# Substitutions in an antibody Fv modelled against ribonuclease P

The target was streptococcal ribonuclease P, possibly a single domain of it: MKEIKDYLAYQGEQYRNPEKAGAEKDKMLDLRQKGQEARKTFTHLAECFQARHSDWNLHPTSQWMNQAQRLRPHFWGYLQREGHVTEPMMALRLYGNQNNWGISIEVSFVERKKDETTLSKQAKVLDVPVVEGIYYWVQKNDESYRV

The starting Fv, numbered sequentially along each chain, was: VH: EVQLQESGPSLVKPSQTLSLTCSVTGDSNDDYDWSWIRKFPGNKLEYMGYIDESGYTYYHPSLKSRISITRDTSKNQYYLQLNSVTTEDTATYYCASETLMVWGAGTTVTVSS VL: DIVLTQSPATLSVTPGDSVSLSCRASQSVSTSLHWYQQKSHESPRLLIKYADELESGIPSRFSGSGSGTDFTLSINSVETEDFGMYFCQQVKTLPETFGGGTKLEIK

Backbone model:
């Protein structure tokens, strides 16, 4: 878990290919190592969780940076029941900041295939009743709370 | 070729909520981050925040008590909501993608009684 | 927030002149700085990305240089379509910030 905290200290910063970073080459190499270690740690946690749900498949976990090379402030991993690609998934998510971060498990809408049947099935996540032991989690800005 | 177009009211009264839509057309990937940026009278630009492909949002610290950025990926639309506006929120509002390095045409919003 | 200071605020030149526009950051942004041109009633047009990378379709008379805190946009032999506003943007650290702009106008 130290790897996660160390990475989150740099959330939102832009990474540059070390060979293009000039005087900041060593800093970029360090950021890359931190990003890779944080993702590896999160992936291990997701694999441990998946092992307790043997008929669910873990999709590749999120990269530590986005396509504009900005360090992501979070990680996620989707779990999908084998053969059920159009149904809601479980999502393991890590979010927060260096001093206050956490991991949640959510029922998630999957947007991989978008046709009439997939959208209808995915909307079923809104039909899940709130029962004892299940609650909604809300994140607004950097603040999170149970509803 | 991706194109961005902002839409919404041109006039909003103080204390009301400003709501804008960014419509994305062309070849767009669900994996992009989409940002809102505004330009005040006098040419000052302010980065407001973004929403990413997972639904995570970042907001400028000065705005985060009253801003909301949301999306509807089935419509390729991204939304800005700014609560409790004042005349200081009068600006031209742009949506943009850092990945594609493209900006919308902008929509001017005046906050006035 | 990282403050970007652009100078001069206004630059009056004759077509054919060569000019340099300055952008200075309050702390290092490495090379994560972009340059835009904006004309009245238009969206910003990307000219230079990452301090010195010329955007596809932009004339080669535009160039960028610098790293860290001091950046320069250069226009070699200004043409009449080059008049307008120029902004720098840092994308190193959130929130991203913009300079106050330099107006390039005909003398």
């Amino acid at each position: 878990m130290k790897e996660i905290k160390d990475y989150l200290a740099y959330q939102g910063e832009q990474y540059r290919n070390p060979e293009k970073a000039g005087a900041e080459k060593d800093k970029m190499l360090d950021l890359r190592q931190k990003g890779q270690e944080a993702r590896k740690t999160f992936t291990h946690l997701a694999e441990c969780f998946q092992a307790r749900h043997s008929d669910w498949n873990l999709h590749p976990t999120s990269q530590w940076m986005n396509q504009a090379q900005r360090l992501r402030p979070h990680f996620w991993g989707y779990l999908q029941r084998e053969g059920h690609v159009t149904e809601p998934m479980m999502a393991l998510r890590l979010y927060g900041n260096q001093n206050n971060w956490g991991i949640s498990i959510e029922v998630s809408f999957v947007e991989r295939k978008k046709d009439e049947t997939t959208l209808s099935k995915q909307a079923k996540v809104l039909d899940v009743p709130v029962v004892e032991g299940i609650y909604y989690w809300v994140q607004k800005n950097d603040e999170s709370y149970r509803v | 070729e991706v194109q961005l177009q902002e839409s919404g009211p041109s006039l909003v009264k103080p204390s009301q909520t400003l709501s804008l839509t960014c419509s994305v057309t062309g070849d767009s990937n669900d994996d992009y981050d989409w940002s809102w940026i505004r330009k005040f009278p006098g040419n000052k630009l302010e980065y407001m925040g973004y929403i990413d492909e997972s639904g995570y949002t970042y907001y400028h610290p000065s705005l985060k008590s009253r801003i909301s950025i949301t999306r509807d990926t089935s419509k390729n639309q991204y939304y800005l909501q700014l609560n409790s506006v004042t005349t200081e929120d009068t600006a031209t509002y742009y949506c943009a993608s850092e990945t594609l390095m493209v900006w919308g045409a902008g929509t001017t919003v005046t906050v006035s009684s | 927030d990282i403050v970007l200071t652009q100078s001069p605020a206004t630059l009056s030149v004759t077509p054919g002149d060569s000019v340099s526009l300055s952008c200075r950051a309050s702390q290092s942004v490495s090379t994560s700085l972009h340059w835009y041109q904006q004309k009245s009633h238009e969206s910003p047009r990307l000219l230079i990305k990452y301090a010195d990378e010329l955007e596809s379709g932009i004339p080669s008379r535009f160039s960028g240089s610098g790293s860290g805190t001091d950046f320069t946009l250069s226009i070699n032999s200004v043409e009449t379509e080059d008049f307008g506003m120029y902004f720098c943007q840092q994308v190193k650290t959130l929130p991203e910030t913009f300079g106050g702009g330099t107006k390039l106008e005909i003398k």

Nobody measured binding here; every structure and outcome was computed.

## Mutant 1: heavy-chain p.Asp33Val

Given p.Asp33Val in CDR-H1, the model expected improved binding. The aspartate had hydrogen-bonded to target Asn66, whereas valine nestled against Asn66, Gln67 and Ala68, suggesting that this loop suited a compact nonpolar neighbour.

The pose also shifted. Heavy-chain Glu53 left target Trp76 for Asn66 and the Gln67 backbone, while heavy-chain Glu98 lost its salt bridge to target Arg70. This mutant became the running best.

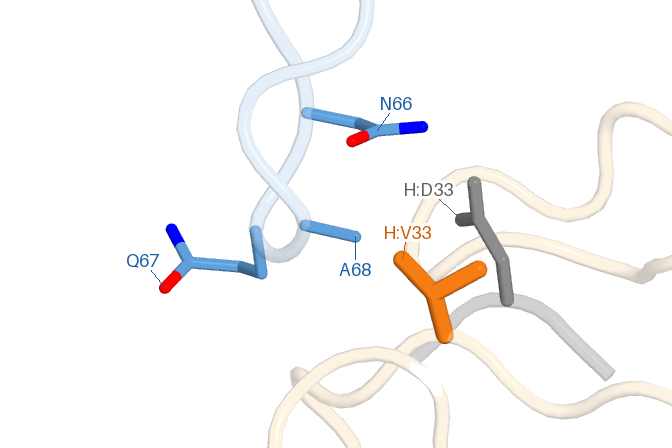
Heavy-chain p.Asp33Val beside target Asn66, Gln67 and Ala68, with the old side chain gray, the new one orange and target residues blue. Here and below, any dashes link polar atoms that lie close in one sampled model; the text goes by what most predictions agree on, which may be fewer bonds.

## Mutant 2: light-chain p.Thr93Ser

Versus the running best, the p.Thr93Ser variant was probably an equally good binder. In CDR-L3, threonine had only grazed target Arg70, and serine hydrogen-bonded to target Glu13. Such a bond may merely replace one to water. Threonine stayed.

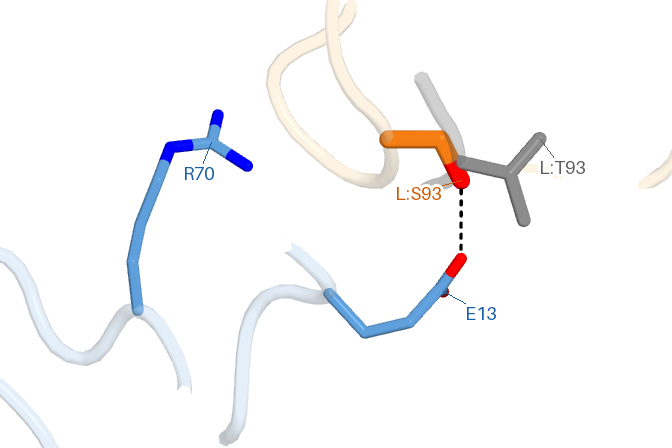
Light-chain p.Thr93Ser with target Glu13 and Arg70.

## Mutant 3: heavy-chain p.Ser28Asn

The thing to know about p.Ser28Asn is that it left the predicted interaction essentially alone. Neither side chain at this CDR-H1 position kept contact with the target. Heavy-chain Thr73 and Ser74 reached target Lys113 and Lys114, respectively, without evident benefit, and the substitution was dropped.

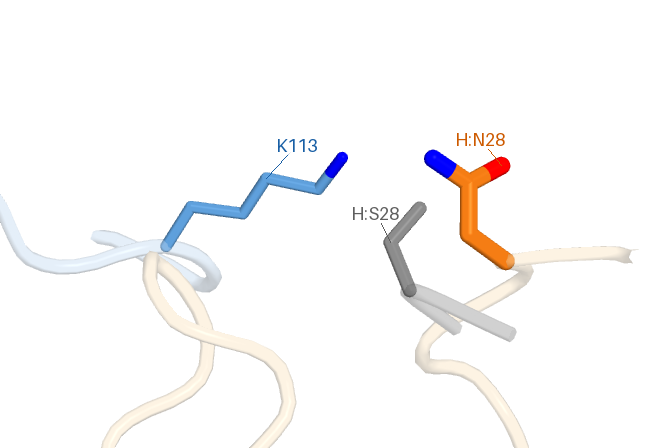
Heavy-chain p.Ser28Asn with target Lys113.

## Mutant 4: light-chain p.Leu94Ile

With p.Leu94Ile, the model expected much the same binding. Both isomers lay against target Gly12 and Arg70, so this CDR-L3 site seemed indifferent to where the side chain branched. Leucine was retained.

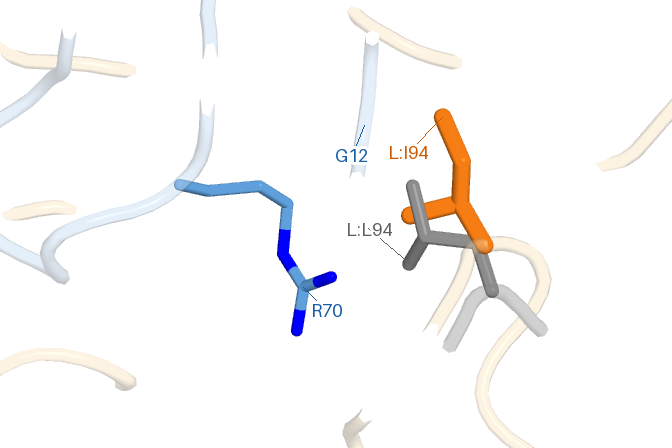
Light-chain p.Leu94Ile with target Gly12 and Arg70.

## Mutant 5: heavy-chain p.Val33Asp and p.Glu53Asp

The variant combining p.Val33Asp and p.Glu53Asp was probably a weaker binder than the running best. Aspartate at 33 gave up valine's fit along target Asn66 to Ala68, merely brushing Ala68. In CDR-H2, Asp53 kept the salt bridge to target Arg72 but, a carbon shorter than glutamate, no longer reached Asn66 or Gln67.

Both substitutions loosened contact with the same loop, so their shares of the loss were unclear. Neither was kept.

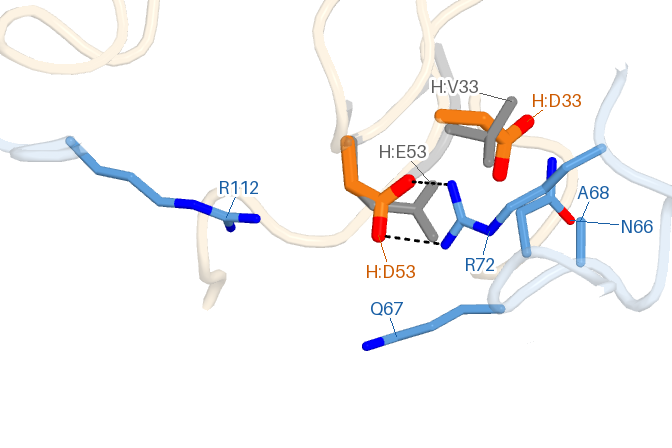
Heavy-chain p.Val33Asp and p.Glu53Asp with target Asn66, Gln67, Ala68, Arg72 and Arg112.

## Mutant 6: light-chain p.Ser30Gly

What mattered about p.Ser30Gly was that it strengthened the modelled interaction. Serine in CDR-L1 had rested against target Glu24. Glycine hardly met that residue, but neighbouring light-chain Thr31 gained hydrogen bonds to it, including through its backbone. Removing the side chain may have given the loop room or flexibility to settle. This became the running best.

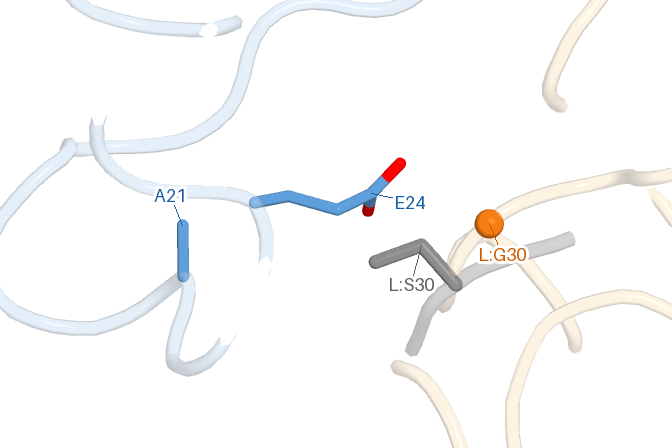
Light-chain p.Ser30Gly with target Ala21 and Glu24.

## Mutant 7: light-chain p.Tyr50Phe and p.Glu53Gln

Given p.Tyr50Phe and p.Glu53Gln in CDR-L2, predicted binding was about unaltered. Phenylalanine kept tyrosine's contact with target Arg16 and added Gln14. Neutral glutamine lost the salt bridge to Arg16, only skimming it and target Lys20. Either the bridge mattered little or the substitutions offset each other. The pair was not adopted.

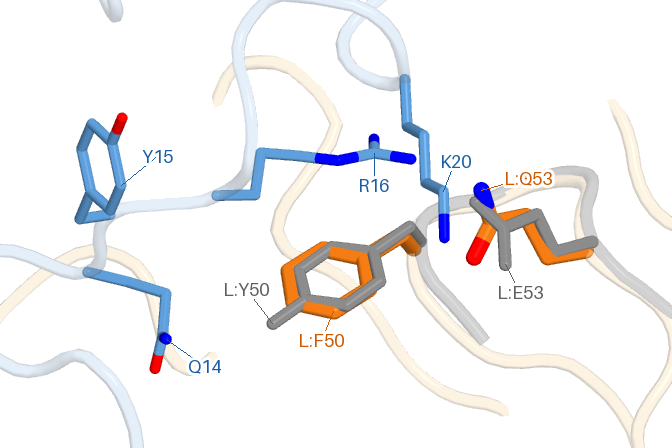
Light-chain p.Tyr50Phe and p.Glu53Gln with target Gln14, Tyr15, Arg16 and Lys20.

## Mutant 8: heavy-chain p.Glu53His and p.Glu98Ile

Against the running best, the variant with p.Glu53His and p.Glu98Ile was predicted to be a far weaker binder. It could not be placed reliably on the target, leaving its contacts unknown.

Glu53 had engaged target Asn66, Gln67 and Arg72, while Glu98 in CDR-H3 had scarcely reached target Ala68. Losing the acid facing Arg72 was a plausible cause, but the isoleucine could also have contributed. Both were discarded.

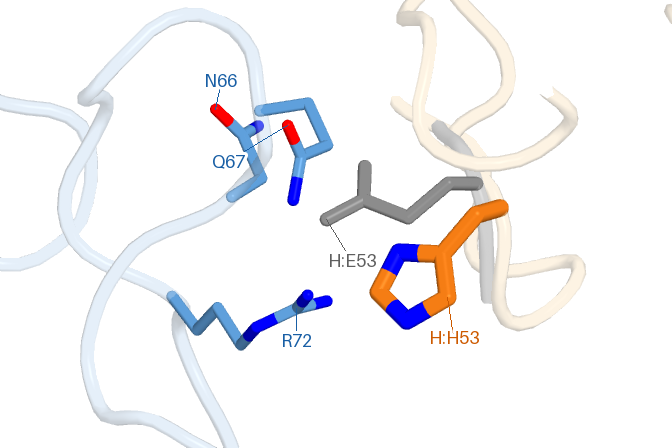
Heavy-chain p.Glu53His with target Asn66, Gln67 and Arg72, the variant overlaid on the earlier design's pose.

## Mutant 9: light-chain p.Glu96Tyr

The main point about p.Glu96Tyr was that it greatly weakened the predicted interaction. Glutamate in CDR-L3 had formed a salt bridge with target Arg70; with tyrosine, no dependable pose emerged. The lost charge, the bulky ring or both were likely responsible. Glutamate stayed.

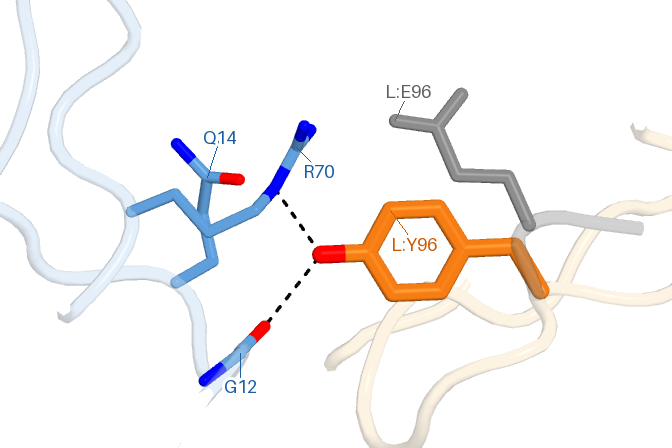
Light-chain p.Glu96Tyr with target Gly12, Gln14 and Arg70.

## Mutant 10: light-chain p.Thr93Leu

For p.Thr93Leu, the model expected no real change in binding. Leucine leaned on target Glu13, as threonine did in the running best. Next door, light-chain Lys92 switched its salt bridge from target Glu13 to Glu24, apparently an even trade. Leucine was not carried forward.

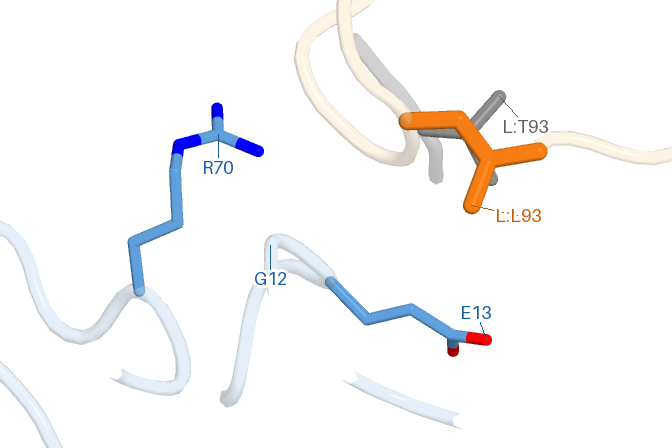
Light-chain p.Thr93Leu with target Gly12, Glu13 and Arg70.

## Mutant 11: heavy-chain p.Val33Tyr and light-chain p.Thr31Asn

Compared with the running best, the variant carrying p.Val33Tyr and p.Thr31Asn was probably a much weaker binder. Tyr33 touched target Ala68 and bonded through its backbone to Gln67, but lost valine's contact with Asn66. Asn31 traded threonine's hydrogen bonds with target Glu24 for bonds to Arg16 and the Lys20 backbone.

The ring may have been too large, or the Glu24 bonds valuable; this pair could not separate those explanations. Neither substitution was kept.

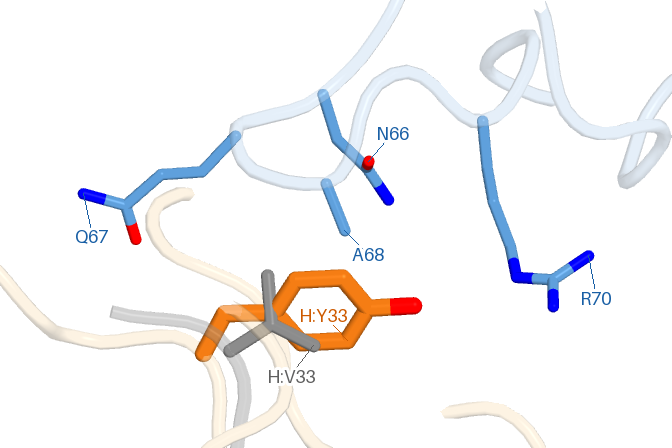
Heavy-chain p.Val33Tyr with target Asn66, Gln67, Ala68 and Arg70, the old binder overlaid on the new pose.

## Mutant 12: light-chain p.Ser32Ile and p.Val91Lys

The thing to know about p.Ser32Ile with p.Val91Lys is that the pair strengthened the computed interaction. In CDR-L1, isoleucine pressed against target Gln14, which serine had only grazed. In CDR-L3, lysine lost valine's contact with Gln14 and kept the backbone hydrogen bond to target Arg70, while placing a like charge nearby.

Light-chain Thr93 gained a hydrogen bond to target Glu13, but light-chain Thr31 lost one to Glu24, and heavy-chain Val33 left Asn66. These mixed changes did not clearly explain the gain, and neither substitution could take sole credit. Both entered the running best.

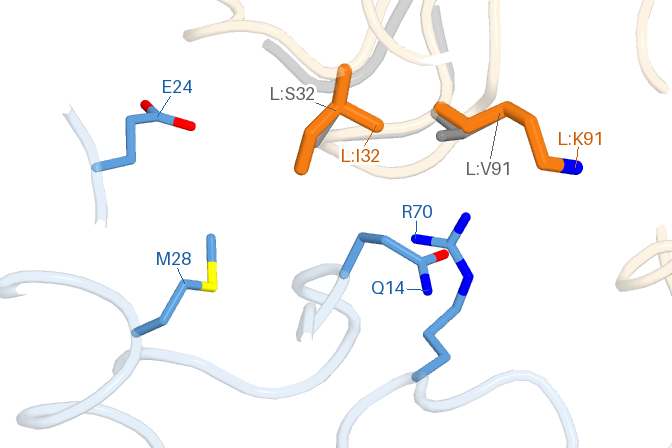
Light-chain p.Ser32Ile and p.Val91Lys with target Gln14, Glu24, Met28 and Arg70.

## Mutant 13: light-chain p.Leu94Gln

Given p.Leu94Gln, the model expected roughly unchanged binding. Glutamine preserved leucine's contact with target Arg70 and formed a backbone-to-backbone hydrogen bond with Gly12, while heavy-chain Tyr50 lost touch with Arg70. The site evidently tolerated a polar side chain too. Leucine stayed.

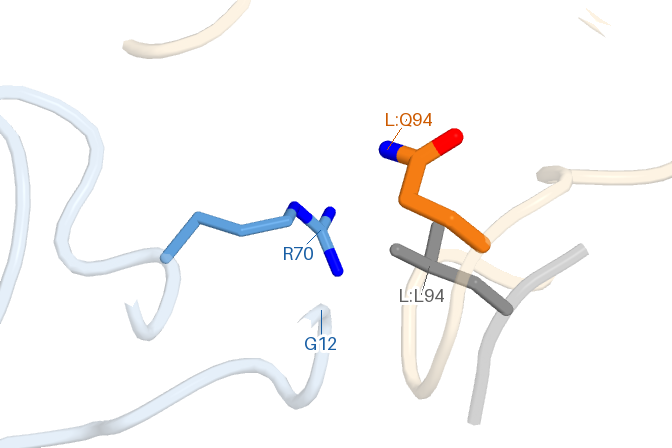
Light-chain p.Leu94Gln with target Gly12 and Arg70.

## Mutant 14: light-chain p.Thr93Ala

Versus the running best, the p.Thr93Ala variant probably bound about as well. Alanine gave up the hydrogen bond to target Glu13 and only brushed Gly12 and Arg70. As with serine and leucine, this suggested that the side chain mattered little. Threonine remained.

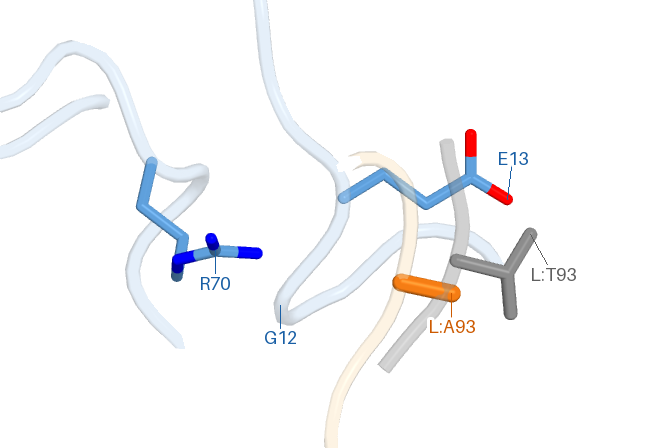
Light-chain p.Thr93Ala with target Gly12, Glu13 and Arg70.

## What the target wanted

The overall best was mutant 12, combining heavy-chain p.Asp33Val with light-chain p.Ser30Gly, p.Ser32Ile and p.Val91Lys. It was predicted to bind far better than the start, with moderate confidence in its interface.

Its sequence was: VH: EVQLQESGPSLVKPSQTLSLTCSVTGDSNDDYVWSWIRKFPGNKLEYMGYIDESGYTYYHPSLKSRISITRDTSKNQYYLQLNSVTTEDTATYYCASETLMVWGAGTTVTVSS VL: DIVLTQSPATLSVTPGDSVSLSCRASQSVGTILHWYQQKSHESPRLLIKYADELESGIPSRFSGSGSGTDFTLSINSVETEDFGMYFCQQKKTLPETFGGGTKLEIK

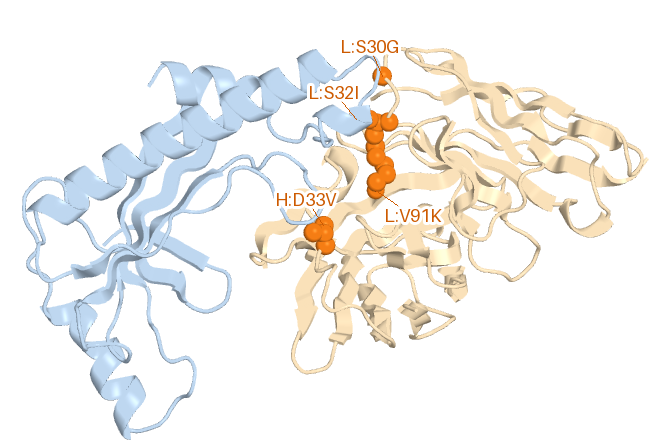
The final complex, with the target pale blue, the binder pale orange and side chains that differ from the start as orange spheres.

The predictions favored acids facing the target's loop arginines: light-chain Glu96 at Arg70 and, less directly tested, heavy-chain Glu53 at Arg72, alongside heavy-chain Asp52. They also favored a compact nonpolar valine at heavy-chain 33, against target Gln67 and Ala68. On the light chain, they preferred glycine at 30 near target Glu24, and Ile32 against target Gln14 together with Lys91.

Light-chain 93 and 94 and heavy-chain 28 tolerated every replacement tried, and extra hydrogen bonds there brought no predicted gain. The models argued against aspartate at heavy-chain 33 and tyrosine at light-chain 96. On evidence from double mutants only, they also discouraged tyrosine at heavy-chain 33, asparagine at light-chain 31, and replacing heavy-chain Glu53 or Glu98.